User: A phenylalanine on a loop near the start of the target lies against two helices of this 86-residue minibinder. The target is baculoviral IAP repeat-containing protein 5.2-A, from Sciaridae.

Target sequence: MLINNSQCYYLFEEERLDSFKTWVFDDKQACNKFALAAAGFYKCKPGDAKSDDCACFFCGKTLSDWDPVDDPFKEHASHSPQCKFITLGRPQSELKMKELVQLCQLWCENKLNKAMEMENERRQRLFTQMNANIDSKLYK

Starting binder: RKFDDDDDDDDDDDDDDIEERLELIEYLVENDLTFDEVMDKLVEFMEKYGMPFGEKIGPDESDSLAKEARRKYKKRARRLIRIFLQ

This is the structural model for those sequences.
């Protein structure tokens, strides 16, 4: 699989920080772009200065309507306590490299599983449509 | 958009350089290092065998150039790690 697509781009804190080209709060606030990136978040709509939608790369949880005094790490842990990244409880620089490898493997597995679910749903819709067509031809 | 001109044309790695770097990453992962320690080792390797600072110490300018070069090496190291993880 050629994985160097943009979806894997946010694995690292530095690239997540780049998504906050504009941010609603300045760097002196608790809910600043550095704290958000460190907590696993990237900005969902980097070019939209009015948006504060953030998503965790690792678990996919999306949060919005941030308060300037929010602690992104605590908010992430509270809203997504099963996130494998937030469960480790340490910033990227302190994670063991093997822990990052495991996080990436879990992320890849989740993406693959979702793609398989989407394909199964497509096949289910096709079978339902075929059965409906057959039923419509069996009228009196 | 200030100075991060995230271009996708960074393809100056050749095949033998890539394999050697990936083997180094594998070794570092097996040595129970933190991400920050792995990054330090990779950047140190790139500084030694890549484009070293040839510019001599000006008062503040050498610090700025050193930080810019280190930022570039760190970005390249993260790209290599992403390749390793695929």
């Amino acid at each position: 699989m050629l994985i160097n697509n943009s979806q894997c781009y946010y694995l690292f804190e530095e690239e997540r920080l780049d998504s906050f080209k504009t941010w609603v709060f300045d760097d002196k606030q608790a809910c600043n772009k550095f704290a958000l990136a460190a907590a696993g978040f990237y900005k969902c709509k980097p070019g939209d200065a009015k948006s504060d939608d953030c998503a965790c790369f690792f678990c996919g949880k999306t949060l919005s309507d941030w308060d300037p005094v929010d602690d992104p790490f605590k908010e992430h842990a509270s809203h997504s306590p099963q996130c494998k990244f937030i469960t480790l409880g340490r910033p990227q620089s302190e994670l063991k490299m093997k822990e990052l490898v495991q996080l990436c493997q879990l992320w890849c597995e989740n993406k693959l599983n979702k793609a398989m679910e989407m394909e199964n749903e497509r096949r289910q819709r096709l079978f339902t449509q075929m059965n409906a067509n057959i039923d419509s031809k069996l009228y009196k | 958009r200030k100075f991060d001109d995230d271009d996708d044309d960074d393809d100056d790695d050749d095949d033998d350089d890539i394999e050697e770097r990936l083997e180094l990453i594998e070794y570092l992962v097996e040595n129970d290092l933190t991400f920050d320690e792995v990054m330090d080792k990779l950047v140190e390797f790139m500084e030694k065998y890549g484009m070293p600072f040839g510019e001599k110490i000006g008062p503040d300018e050498s610090d700025s150039l050193a930080k810019e070069a280190r930022r570039k090496y760190k970005k390249r190291a993260r790209r290599l790690i992403r390749i390793f993880l695929q």

How does the binder sit around that residue?

Advisor: Every structure and outcome here is a prediction, with no binding measurements behind it. That phenylalanine, the target's F12, meets the binder's F35 on helix 2 and R78, I81 and R82 on helix 3. The binder's loop leading into helix 2 runs alongside target residues L95 to K98. Each trial is compared with the parent, the best design so far.

User: The first trial is F35->Y, V38->M and R78->L. F35 rests against the target's F12, Q92 and L100, V38 against M97, and R78 contacts F12 and E14 and forms a salt bridge with E15. What's the likely effect?

Advisor: Likely a large loss in binding, with no reliable complex predicted. Larger side chains may crowd helix 2's contact face, and leucine cannot pair with E15, but the effects can't be separated.

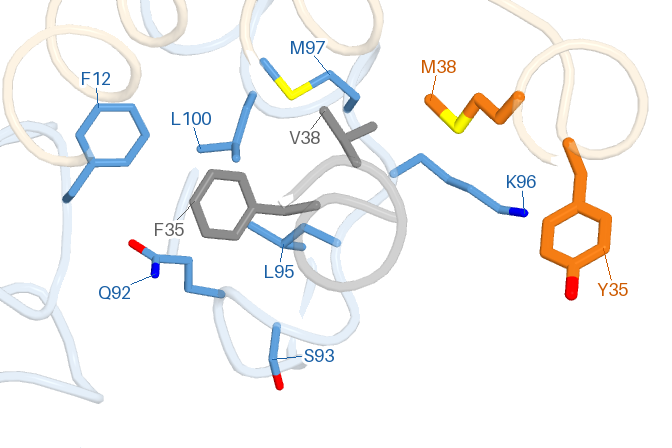
F35->Y and V38->M on the parent's pose near F12, M97 and L100, with old side chains gray, new ones orange and target residues blue. Each close-up shows one of several predicted models, with close polar atoms joined by dashes; the text counts only contacts that most of the models share.

User: Assess R78->E, I81->V and Q86->A. R78 pairs with the target's E15, I81 touches F12 and M97, and Q86 touches I3.

Advisor: Likely to lose much affinity; the docking becomes uncertain. Glutamate at 78 would face the target's acidic E14 and E15, so repulsion is plausible, and the two smaller side chains may also give up packing.

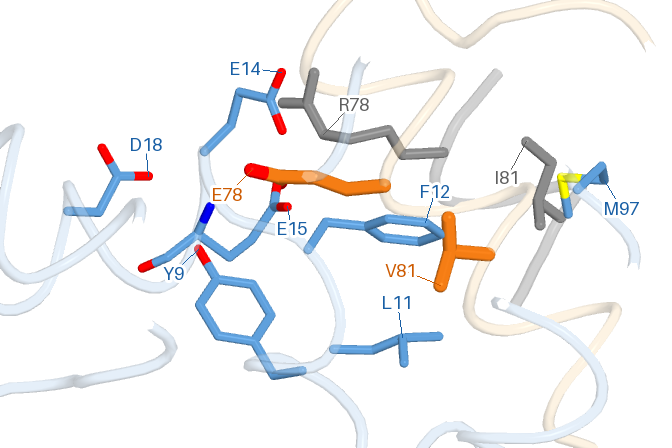
R78->E and I81->V on the parent's pose, near F12, E14, E15 and M97.

User: R1 and I83 have no stable target contacts, while L33 makes a backbone hydrogen bond with the target's M97. Do R1->Q, L33->M and I83->Q make a weaker binder?

Advisor: Yes, it is predicted to be plainly weaker. M33 keeps the backbone bond, and Q83 grazes the target's N5. The binder's T34 gains contact with K96, and its R82 hydrogen-bonds to the backbone of C8 and Y9. These contacts don't explain the loss.

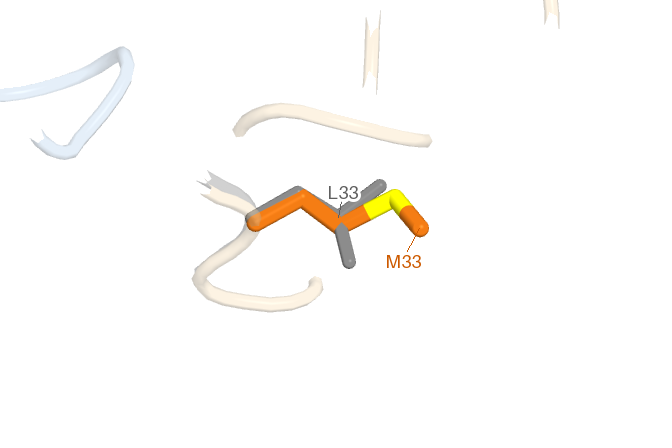
L33->M, with no target residue near enough to draw.

User: Explain what F35->D does alone. Besides touching the target's F12, Q92 and L100, F35 makes a backbone hydrogen bond with L95.

Advisor: It is predicted to impair binding severely, leaving no dependable binding mode. Aspartate probably fails to fill this largely hydrophobic spot, and burying its charge would be costly.

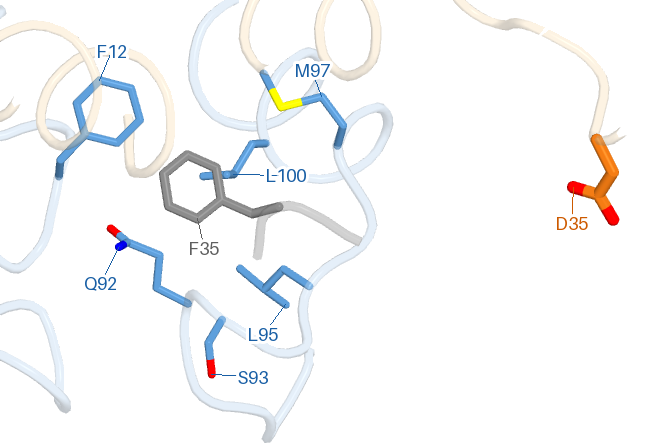
F35->D on the parent's pose, near F12, Q92 and L100.

User: Is F35->T with R78->L and Q86->F worth pursuing? F35 and R78 both lie against the target's F12, and Q86 against I3.

Advisor: No, modelled binding is far worse, and the binder has no clear placement. A small, polar threonine and a missing salt bridge to E15 could each hurt. The part played by F86 is unknown.

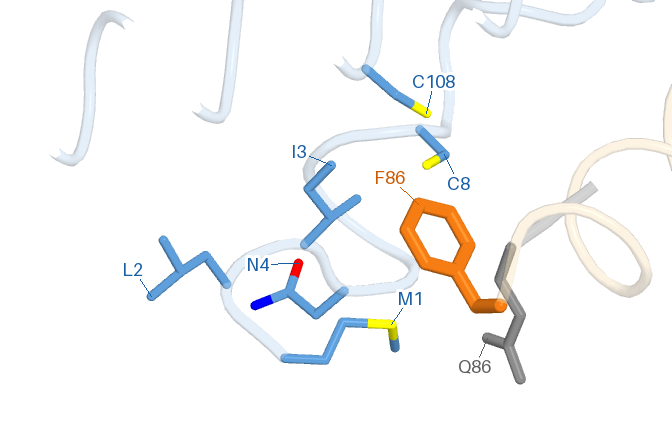
Q86->F, near the target's I3, C8 and C108.

User: What's the likely effect of D4->H, L33->M and R78->N? D4 has no lasting contact, L33 bonds to the backbone of the target's M97, and R78 pairs with E15.

Advisor: Likely a steep loss, without a trustworthy pose. An earlier variant carrying M33 still docks, which casts suspicion on the short, neutral N78, though it isn't tested alone.

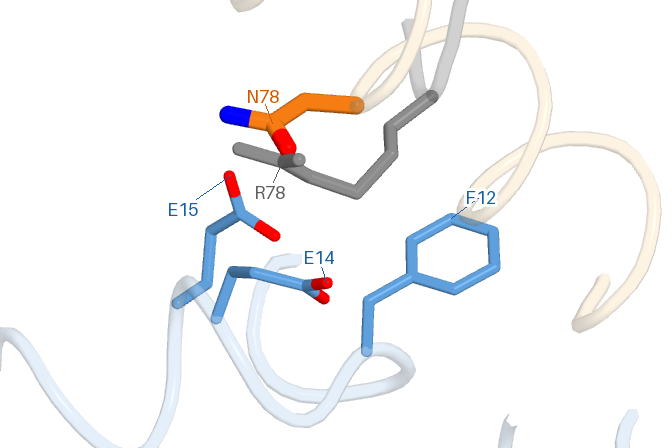
R78->N on the parent's pose, beside F12, E14 and E15.

User: Assess D4->N, L33->F and R82->Y. D4 holds no contact, L33 has its backbone bond, and R82 touches the target's C8 and F12 while forming a salt bridge with E15.

Advisor: Likely to lose a great deal of affinity, with no settled complex. Aromatic rings may be too bulky for the loop at 33 or the space beside F12, but neither can be singled out.

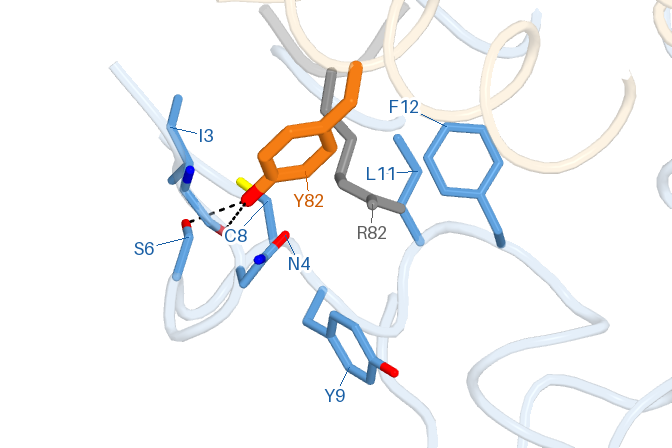
R82->Y, near the target's C8, Y9 and F12.

User: D6, in the binder's acidic opening stretch, makes no regular contact with the target. Does D6->W weaken binding?

Advisor: Not weaker, just about equivalent in the prediction. W6 finds no steady partner either, which probably explains why so drastic a swap matters so little. The binder's R82 adds a contact with Y9. The starting design remains the parent.

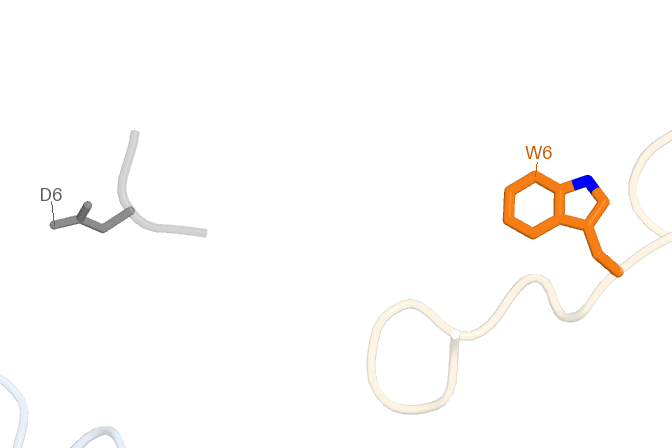
D6->W, with the old binder overlaid on the new pose and no target residue nearby.

User: Explain what L33->H, R78->H and L85->F do. L33 bonds to the target's M97, R78 pairs with E15, and L85 sits against V101 and C104.

Advisor: They are expected to impair binding heavily, and no convincing pose emerges. Histidine is shorter than arginine and mostly uncharged, so it probably pairs poorly with E15. F85 may also crowd the target's helix.

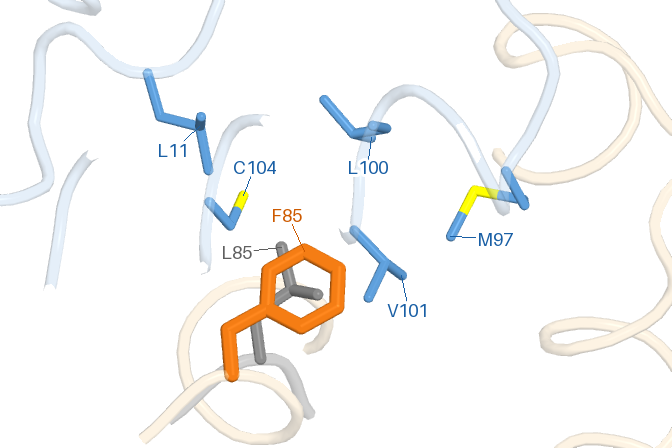
L85->F, near the target's L100, V101 and C104.

User: Is F35->W with R78->F and R82->F worth pursuing? All three old residues touch the target's F12, and both arginines pair with E15.

Advisor: No, predicted binding is much worse, and the complex is left undefined. Three large rings may not fit around F12, and both of those salt bridges become impossible.

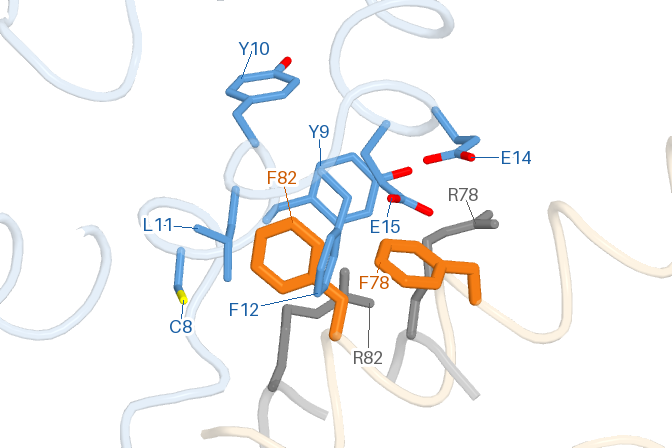
R82->F and R78->F on the parent's pose, near F12, E14 and E15.

User: What's the likely effect of D36->G, Y49->R and R82->L? D36 touches the target's S93, Y49 has no stable contact, and R82 meets C8, F12 and E15.

Advisor: Likely a clear gain, and this becomes the parent with all three mutations. G36 makes a backbone hydrogen bond with the target's S93. The binder's T34 now bonds to that same backbone and touches L95, and F35 also reaches S93. L82 lies against C8, Y9 and F12, R49 stays without a partner, and R78 loses its packing against E14.

Glycine may let the backbones come closer, while leucine offers F12 a compact hydrophobic neighbor. Neither can claim the credit alone, but R82's salt bridge appears dispensable here.

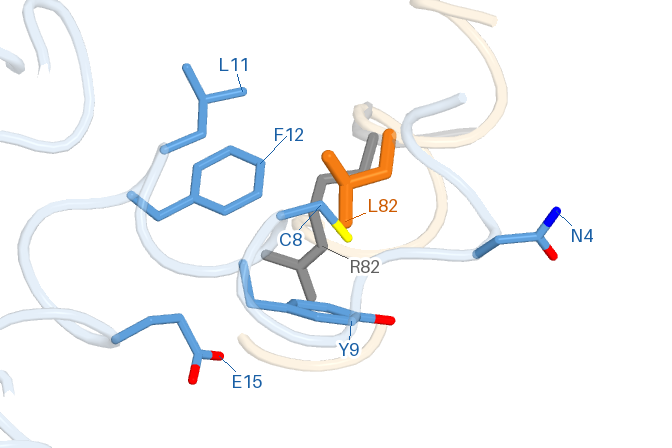
R82->L, near the target's C8, Y9, F12 and E15.

User: Assess T34->R, G36->T and K75->E. In this parent, T34 and G36 hydrogen-bond to the target's S93, T34 also touches E94 and L95, and K75 forms a salt bridge with E15.

Advisor: Likely to lose affinity by a wide margin, with no firm docking. Bigger residues at 34 and 36 could push the backbones apart, and E75 would put like charges together.

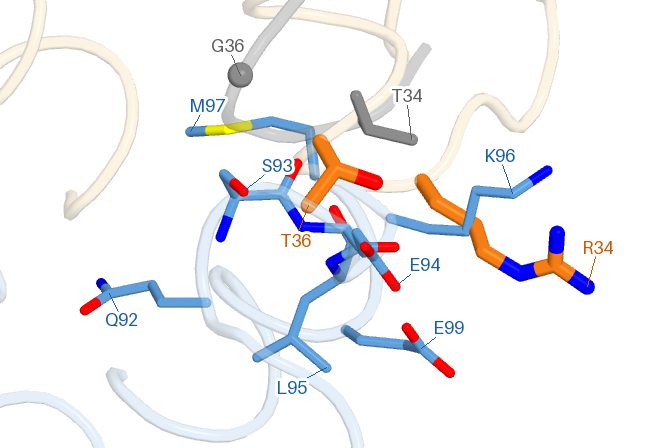
T34->R and G36->T on the parent's pose, beside S93, E94 and L95.

User: K2 has no consistent contact with the target. Does K2->I make a weaker binder?

Advisor: No, predicted binding is about the same, and the parent stays. I2 makes no lasting contact either, so this position probably contributes little.

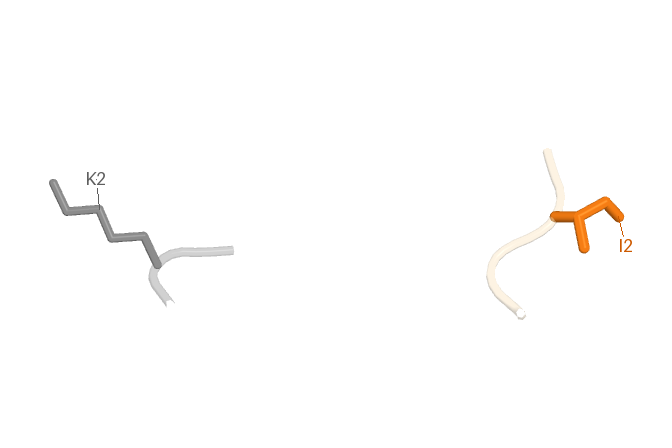
K2->I, with the old binder overlaid on the new pose and no target residue nearby.

User: Explain what F35->S, G36->A and K74->F do. F35 now touches the target's F12, Q92, S93, M97 and L100, G36 bonds to S93, and K74 pairs with E14.

Advisor: They are predicted to impair binding greatly; the binder can't be placed reliably. Serine would leave the hydrophobic spot underfilled, alanine may hinder the approach to S93, and phenylalanine cannot keep the salt bridge. Any of these could contribute.

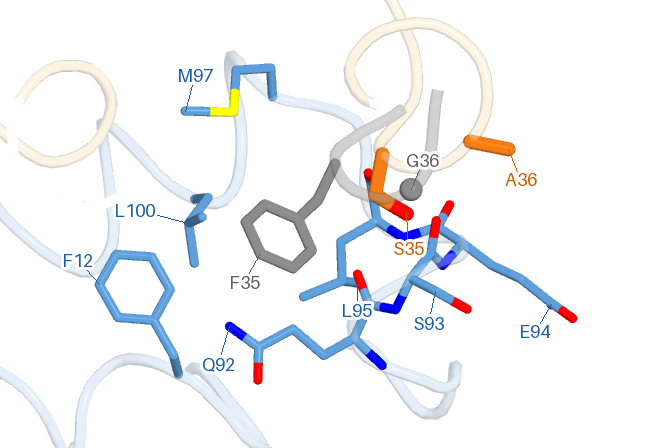
F35->S and G36->A on the parent's pose, near S93, M97 and L100.

User: Is E30->Q with D32->Y and T34->R worth pursuing? E30 only brushes the target's K98, D32 forms a salt bridge and a backbone hydrogen bond with K96, and T34 bonds to S93.

Advisor: No, computed binding is far worse, with no credible pose. Removing two acids and adding an arginine near the target's lysines probably spoils the charge match, and the added bulk may disturb the loop.

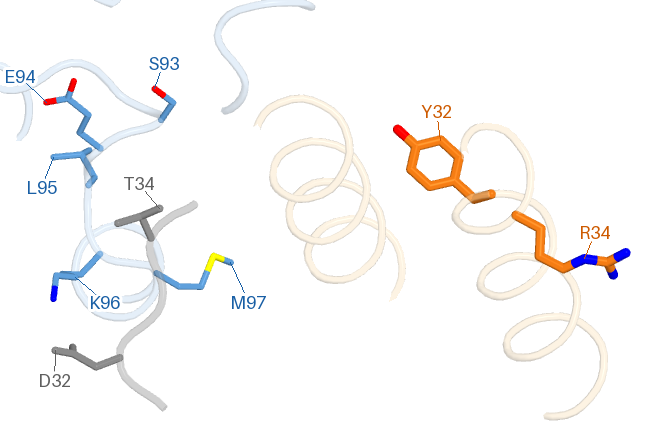
D32->Y and T34->R on the parent's pose, near S93 and K96.

User: What's the likely effect of L33->A alone? L33's contact is its backbone hydrogen bond with the target's M97.

Advisor: Likely a clear gain, so A33 is carried into the new parent. The backbone bond remains, while the binder's F35 loses contact with S93 and its I81 with M97. Those contacts don't account for the gain. A small side chain may let the loop settle more easily, which would fit the poor showing of variants with methionine, phenylalanine or histidine here, although all carry other mutations.

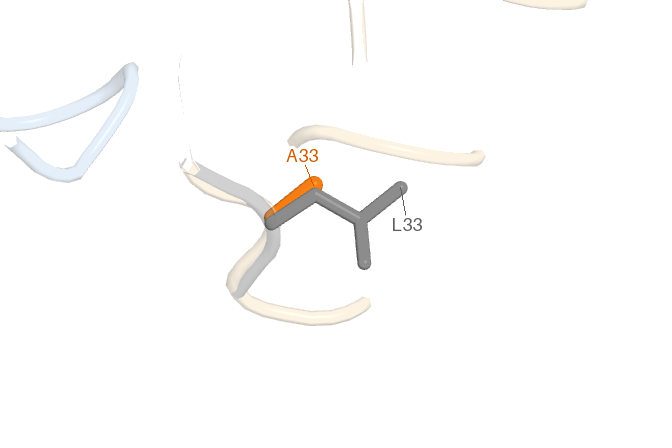
L33->A, with no target residue near enough to draw.

User: Assess K2->I, F35->I and V38->A. K2 has no partner, F35 touches the target's F12, Q92, M97 and L100, and V38 touches M97.

Advisor: Likely to gain affinity, plainly so, and all three pass into the parent. I35 gives up F12 but nestles against Q92, L95, M97 and L100, keeping the backbone bond to L95. A38 still touches M97. The binder's I81 regains M97 and R78 regains E14, while L82 trades Y9 for L11 and T34 loses L95.

K2->I is neutral alone and I2 still has no partner, so the gain probably comes from 35, 38 or both. Smaller hydrophobic side chains may let the helices close more snugly around M97.

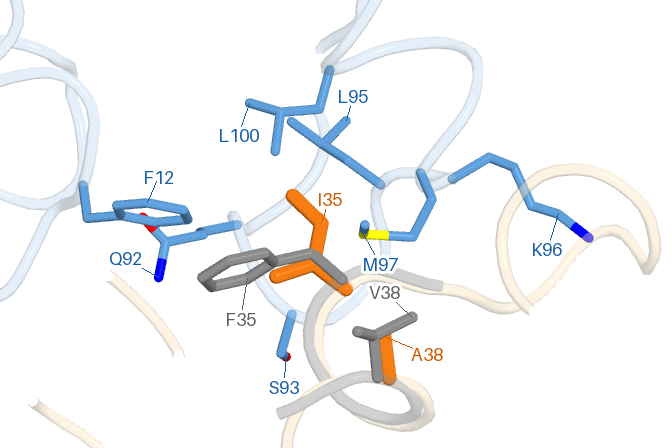
F35->I and V38->A, near the target's F12, L95, M97 and L100.

User: L65, on helix 3, has no stable contact with the target. Does L65->A weaken binding?

Advisor: Predicted binding is roughly equivalent, and the mutation isn't kept. A65 likewise makes no steady contact, which probably explains the indifference.

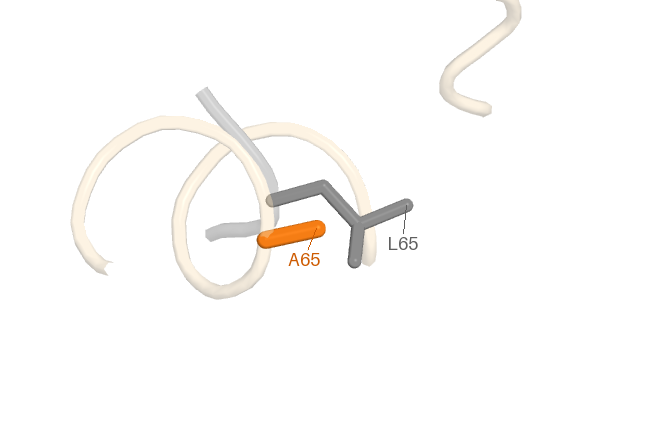
L65->A, with no target residue near enough to draw.

User: Explain what A33->S, I35->K and L82->I do. A33 bonds to the target's M97, I35 sits among Q92, L95, M97 and L100, and L82 touches L11 and F12.

Advisor: They are predicted to impair binding sharply, leaving the pose uncertain. A lysine charge in the hydrophobic spot is the likeliest cause, echoing F35->D, though the two subtler mutations may contribute.

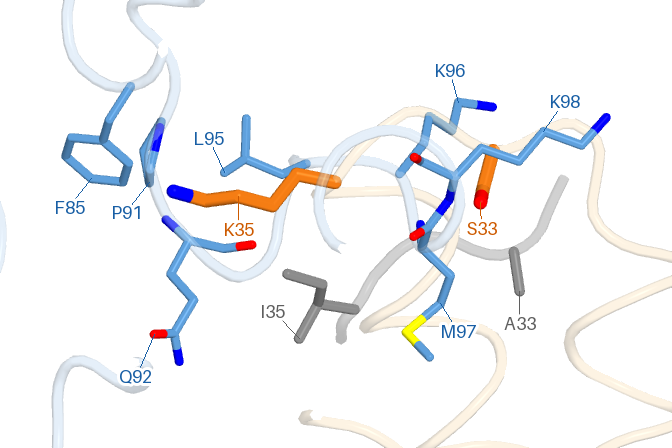
I35->K and A33->S on the parent's pose, near Q92, L95 and M97.

User: Which design is best overall, and what does this target want?

Advisor: The best carries K2->I, L33->A, F35->I, D36->G, V38->A, Y49->R and R82->L. It is predicted to bind far better than the starting design, with a confidently modelled interface.

Final binder: RIFDDDDDDDDDDDDDDIEERLELIEYLVENDATIGEAMDKLVEFMEKRGMPFGEKIGPDESDSLAKEARRKYKKRARRLILIFLQ

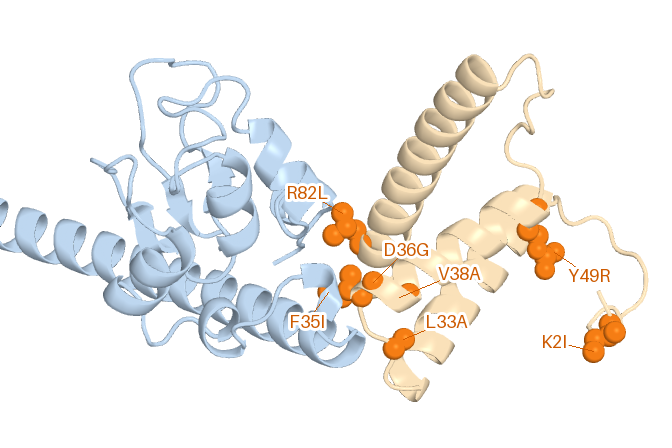
The final complex, with the target pale blue, the binder pale orange and the mutated side chains as orange spheres.

The predictions favor a close backbone fit along the target's S93 to M97, with hydrogen bonds from the binder's D32, A33, T34, I35 and G36. Small residues suit 33, and apparently 36 and 38. Position 35 wants a hydrophobic side chain, with isoleucine in the best design.

Helix 3 adds compact hydrophobic packing: I81 against the target's F12 and M97, L82 against L11 and F12, and L85 against L100, V101 and C104. Complementary charges flank this core, with the binder's R78 facing E14 and E15, and its D32 facing K98.

The predictions argue against charged or small polar residues at 35, bulk at 33, 34 and 36, aromatic rings at 82, and replacing R78, although most of that evidence comes from combined mutations. The single changes at 2, 6 and 65, which lack steady target contacts, make little predicted difference.